# Side-chain changes in a minibinder against deoxyxylulose-5-phosphate synthase

The starting design is a helical minibinder of 85 residues, modelled with its second and third helices lying against a largely helical site on the target. That target is deoxyxylulose-5-phosphate synthase from Actinomycetes, possibly a single domain of it.

Target sequence: MANAKTSYVCLPCRASYKQPYDSTRQRICPRCAEPLIHAGSAFAVPRRRDVAAWRTLSVLLNAGVGFHKSCCGGPGYRPRTLREVRERMAYAGRSGEPIARALVRYDVP

Starting design: SRLREFADAFRSIDRDHPDLGLSIFAIVQRIPDAERAAREIRHQARLYPDGSAHQARKLDRLIAALLRLSDEEIEAFARNYYRDQ

In silico complex, binder last:
Amino acid sequence: MANAKTSYVCLPCRASYKQPYDSTRQRICPRCAEPLIHAGSAFAVPRRRDVAAWRTLSVLLNAGVGFHKSCCGGPGYRPRTLREVRERMAYAGRSGEPIARALVRYDVP
Amino acid sequence: SRLREFADAFRSIDRDHPDLGLSIFAIVQRIPDAERAAREIRHQARLYPDGSAHQARKLDRLIAALLRLSDEEIEAFARNYYRDQ
Repeated sequence: MANAKTSYVCLPCRASYKQPYDSTRQRICPRCAEPLIHAGSAFAVPRRRDVAAWRTLSVLLNAGVGFHKSCCGGPGYRPRTLREVRERMAYAGRSGEPIARALVRYDVP
Repeated sequence: SRLREFADAFRSIDRDHPDLGLSIFAIVQRIPDAERAAREIRHQARLYPDGSAHQARKLDRLIAALLRLSDEEIEAFARNYYRDQ
């Protein structure tokens, strides 16, 4: 049985590393020696120069929103800009729902 | 109060540098432990390297205020900040 690889990222270094999934093992960034964050197997690494995309990704991953494959395709809706993120965080505040749930809502009222 | 001081420091950063503000908020939401959150904030702030001395001073003030908060105050900030905007 082949080990499926998934993406782990270092946000400040804007770097991505594909490794076998292992929830018992902490992965370490080879550039800065800080822990990597599990981004998921449906993660598409932004260009290192695309700082705006990395900043959006930073908020999502820190909020516990990853990029995991579903049985029906990719991870579903994810904000692509910090404007979309800010709108959903404001909605989470109004509605009282958890931020991770609000962040993946396609529409916010 | 300590919570108001932190919220004011956060608002100052969020107003001037909203992308950094969103990242700090997500970290604080995820890590309701002042020392762990502060370490993570400093590490991930490196994604925003264009900071001036003014911005660096604001970040230092934020972290000092954060370190005075209890876990419960951190959770209250995360729950209420966007509702109170």

Binder helix 2 covers the target's Val59, Asn62, Leu82, Met89 and Ile99, while helix 3 and the loop after it reach from the target's Glu34 and Pro12 to its Arg55. All structures and outcomes here are computed predictions, unverified by measurement. Each candidate is compared with the template, the best design so far, which is initially the starting design.

## 1. R46M+R83L

Binder Arg46 rests on target Pro12, and binder Arg83 grazes target Gly93. In the R46M+R83L variant, predicted recognition of the target is poorer. No reliable pose emerges, and the cost cannot be assigned to either change.

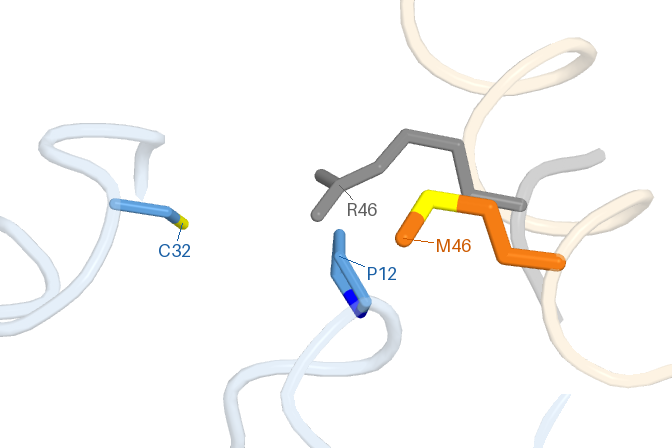
R46M beside target Pro12 and Cys32, with the old side chain gray, the new one orange and target residues blue. These views use one predicted model apiece and draw its polar contacts as dashes; the discussion ignores those that don't recur across predictions.

## 2. Y48E

Tyr48, in the loop after binder helix 3, lies against target Arg55. After Y48E, the predicted affinity is much lower. The new contacts are uncertain. Glutamate could in principle pair with arginine, so the result suggests that a ring's flat packing surface matters more here than an opposite charge.

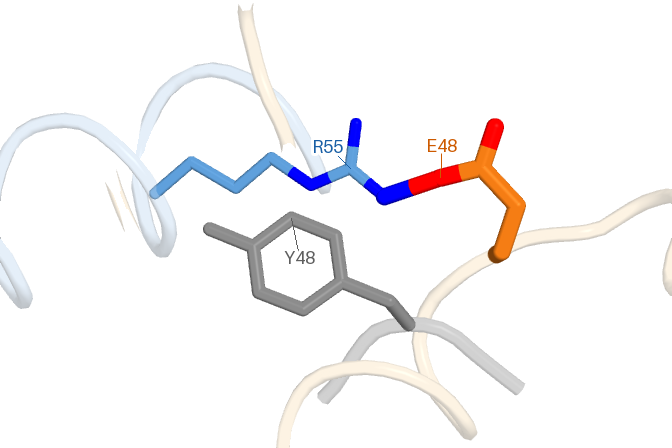
Y48E beside target Arg55.

## 3. R39E

Arg39, on binder helix 3, forms a salt bridge with target Glu34. In a word, the prediction for R39E is worse. The pose is unsettled, but the change probably swaps an attraction for repulsion between two acids.

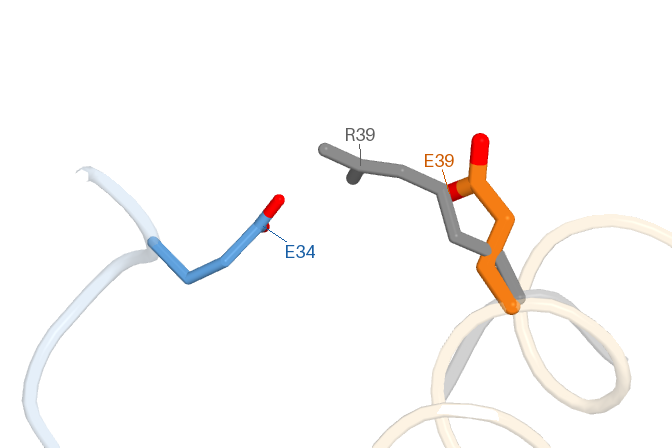
R39E, laid onto the template's pose, with target Glu34.

## 4. H43F+Y82R

Binder His43 sits against target Pro12 and Glu34, and binder Tyr82 against target Met89. H43F+Y82R sharply weakens predicted affinity, leaving no dependable pose. Phenylalanine may suit an acidic neighbour poorly, or arginine may cover methionine less well than a ring does.

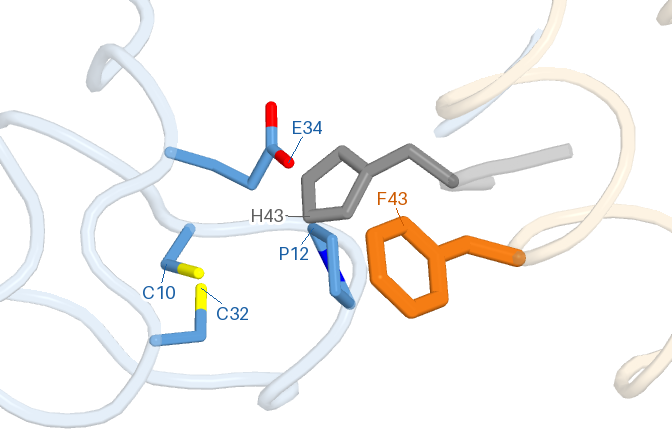
H43F with target Cys10, Pro12, Cys32 and Glu34.

## 5. L22S+Q44R

Binder Leu22 nestles among target Val59, Arg86 and Met89, while binder Gln44 hydrogen-bonds to target Ser58 and Asn62. In the L22S+Q44R variant, modelled recognition is far poorer, and the binder cannot be placed with confidence. Serine may leave a greasy patch unfilled, and arginine may be too long for glutamine's hydrogen bonds.

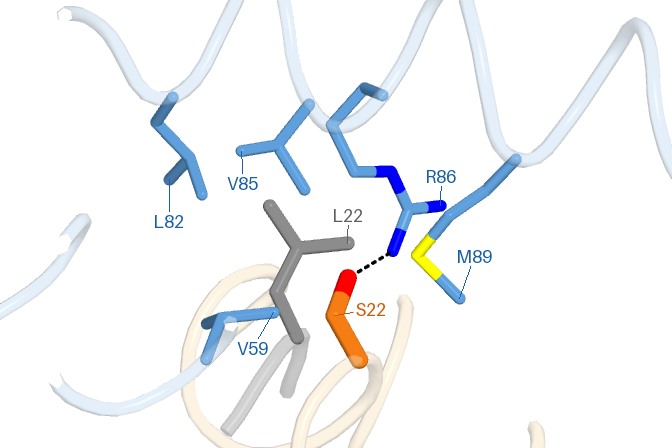
L22S with target Val59, Leu82, Val85, Arg86 and Met89.

## 6. D19T+R39E

Binder Asp19 touches target Leu82, and binder Arg39 pairs with target Glu34. After D19T+R39E, the expected affinity is lower and the pose unclear. The charge reversal is costly alone, so it could explain the result, and threonine at position 19 does not rescue it.

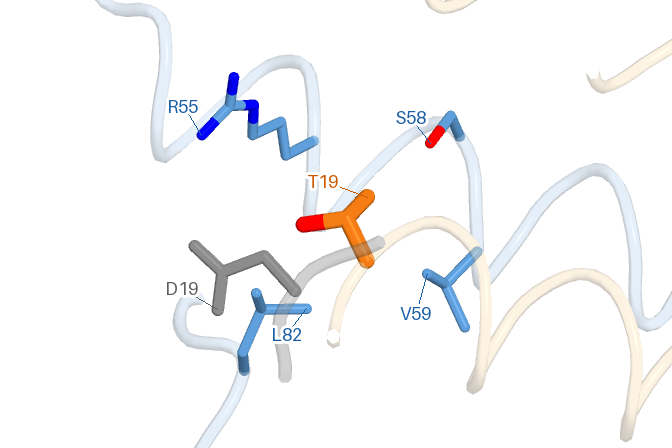
D19T with target Arg55, Ser58, Val59 and Leu82.

## 7. Q44R+R83M

Binder Gln44 bonds to target Ser58 and Asn62, whereas binder Arg83 only brushes target Gly93. The computed verdict on Q44R+R83M is worse. No trustworthy contacts are available. Gln44 has more to lose and is the likelier cause, though neither change is tested alone.

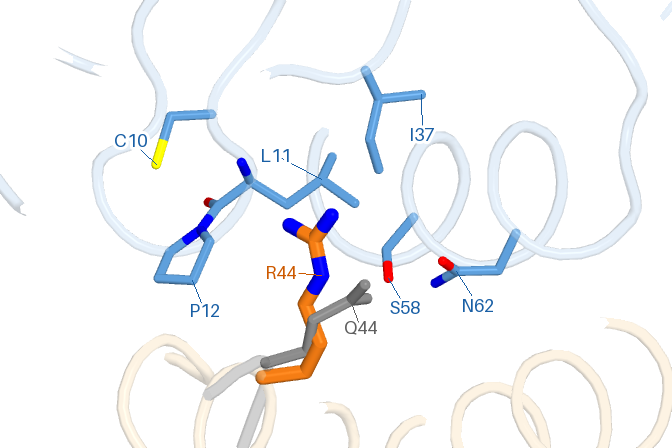
Q44R, laid onto the template's pose, with target Cys10, Leu11, Pro12, Ile37, Ser58 and Asn62.

## 8. P18I+Q44R

Pro18, early in binder helix 2, skims target Arg86, and binder Gln44 engages target Ser58 and Asn62. P18I+Q44R greatly weakens modelled affinity and gives no clear pose. Every candidate carrying Q44R falls behind, which points to a need for glutamine's compact amide, although the partner changes may contribute.

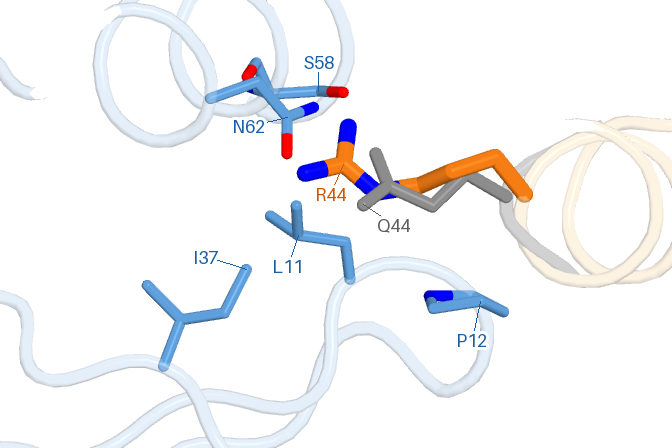
Q44R, overlaid on the template's pose, with target Leu11, Pro12, Ile37, Ser58 and Asn62.

## 9. L22Y+R30H

Binder Leu22 contacts target Val59, Arg86 and Met89, and binder Arg30 hydrogen-bonds to the backbone and side chain of target Asn62. In the L22Y+R30H variant, predicted recognition is much poorer. The geometry is uncertain, but tyrosine may crowd leucine's space, or histidine may fall short of Asn62.

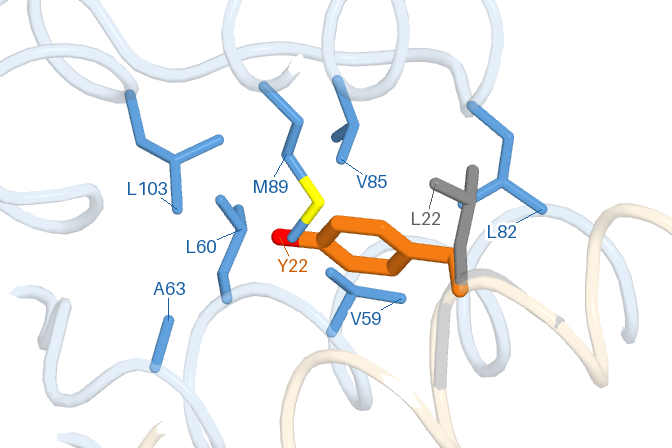
L22Y, laid onto the template's pose, with target Val59, Leu60, Ala63, Leu82, Val85, Met89 and Leu103.

## 10. D19N+L47A

Binder Asp19 meets target Leu82. Binder Leu47 presses against target Arg14, Trp54 and Arg55, and its backbone hydrogen-bonds to Arg55. After D19N+L47A, the computed affinity is lower, with no firm pose. Lost leucine packing is a plausible cause, though this pair cannot separate it from the lost charge at position 19.

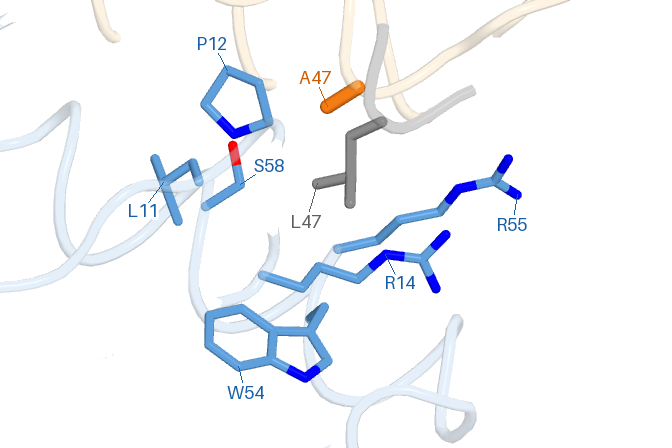
L47A with target Leu11, Pro12, Arg14, Trp54, Arg55 and Ser58.

## 11. L47A

Here binder Leu47, the neighbour of target Arg14, Trp54 and Arg55, changes alone. In a word, L47A is predicted to be worse. Its contacts are unresolved. Alanine can still make a backbone hydrogen bond, so the loss probably lies in the nonpolar bulk that covers the tryptophan and the arginine stems.

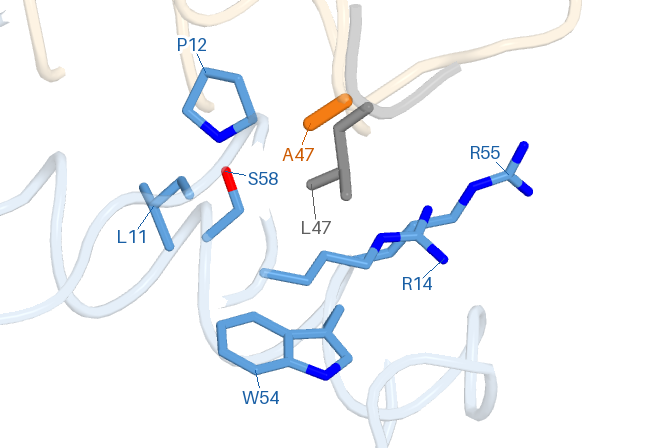
L47A near target Arg14, Trp54 and Arg55, with Leu11, Pro12 and Ser58 also drawn.

## 12. L22E+R46Y

Binder Leu22 lies between target Val59, Arg86 and Met89, and binder Arg46 leans on target Pro12. L22E+R46Y severely weakens expected affinity, and no pose is convincing. Burying a carboxylate is probably costly even near Arg86. Small, aromatic and acidic replacements for Leu22 all accompany large losses, though always alongside another change.

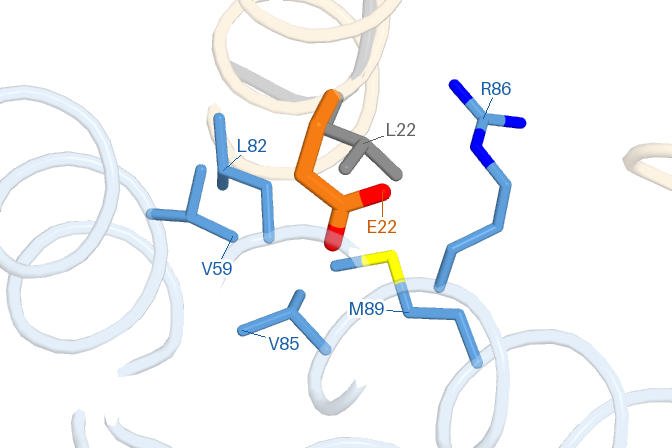
L22E, overlaid on the template's pose, with target Val59, Leu82, Val85, Arg86 and Met89.

## 13. R39I

Binder Arg39 supplies the positive charge opposite target Glu34. In the R39I variant, modelled recognition is poorer and the placement doubtful. Since a neutral replacement loses ground as an acidic one does, the salt bridge itself seems to matter. The starting design remains the template.

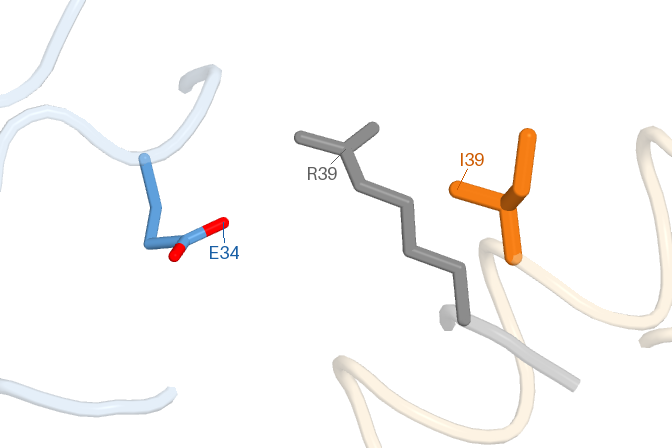
R39I beside target Glu34.

## 14. Y48F

This change removes the hydroxyl from binder Tyr48, which rests on target Arg55. After Y48F, the predicted affinity is much higher, and this candidate becomes the template.

Phe48 still lies against Arg55, while binder Gln44 loses its hydrogen bond to target Ser58. These contacts do not explain the gain. Taken with Y48E, it suggests that the site favors a nonpolar ring, perhaps because a polar group here sheds water without finding a good partner.

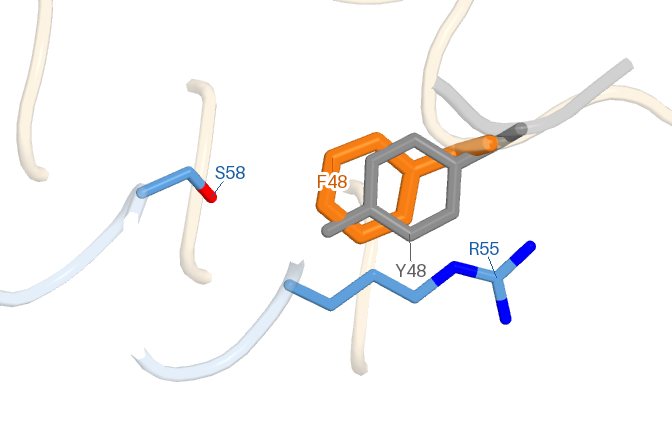
Y48F with target Arg55 and Ser58.

## 15. H17Y+S23V

His17, in a binder loop, makes no lasting contact with the target, and Ser23, on binder helix 2, just reaches target Ser58 and Val59. In a word, the prediction for H17Y+S23V is better, and both changes join Y48F in the template.

Val23 now sits against target Val59, which binder Ala26 stops touching, while Tyr17 finds no steady partner. Valine's methyl groups probably suit this nonpolar neighbour better than a hydroxyl does, but an indirect contribution from Tyr17 remains possible.

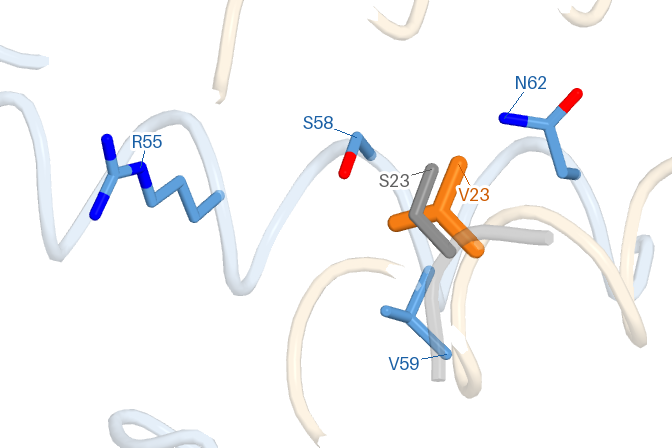
S23V with target Arg55, Ser58, Val59 and Asn62.

## 16. E40R

Glu40, on binder helix 3, has no consistent contact with the target. E40R improves predicted affinity and is carried into the template.

Arg40 hydrogen-bonds to target Asn62. Binder Arg30 gives up its contacts with that side chain and settles against target Gly64, while binder Val23 gains contact with target Ser58 and Asn62. Arginine's reach and hydrogen-bond donors probably let it engage the asparagine where glutamate does not.

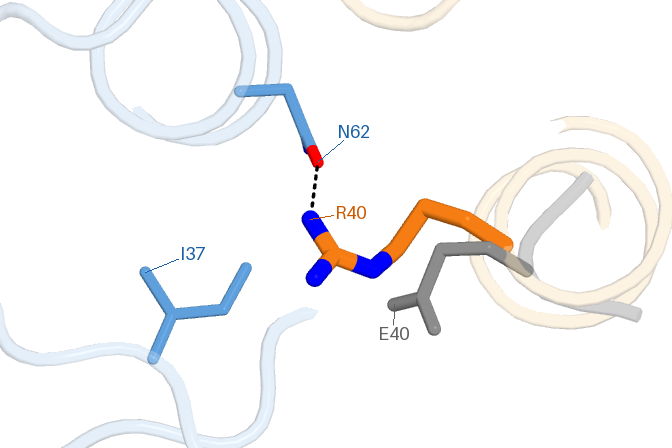
E40R with target Ile37 and Asn62.

## The best design and what the target favors

The best design is candidate 16, which carries H17Y+S23V+E40R+Y48F. It has a confidently modelled interface and is predicted to bind far better than the starting design.

Final sequence: SRLREFADAFRSIDRDYPDLGLVIFAIVQRIPDAERAARRIRHQARLFPDGSAHQARKLDRLIAALLRLSDEEIEAFARNYYRDQ

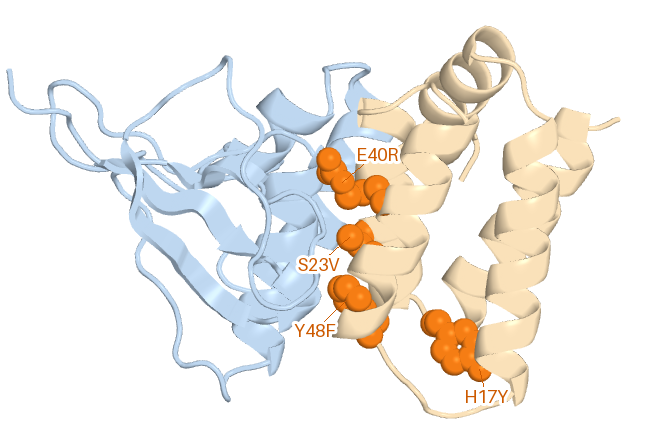
The whole final complex, with the target pale blue, the binder pale orange and side chains that differ from the start as orange spheres.

In this model, binder Gln44 again bonds to both Ser58 and Asn62 of the target. Binder Asp19 forms a salt bridge with target Arg86, and binder Gln29 bonds to the backbone of target Ala63.

The predictions favor nonpolar side chains of fitting size: leucine at binder position 22 between target Val59 and Met89, leucine at 47 against target Trp54, phenylalanine at 48 on target Arg55, and probably valine at 23. Around these they favor matched polar groups: arginine at 39 for target Glu34, arginine at 40 for target Asn62, and probably glutamine at 44.

They disfavor shrinking binder Leu47, removing the positive charge at 39, and placing an acid or a ring hydroxyl at 48. On the weaker evidence of paired changes, they also argue against polar or bulky residues at 22 and arginine at 44.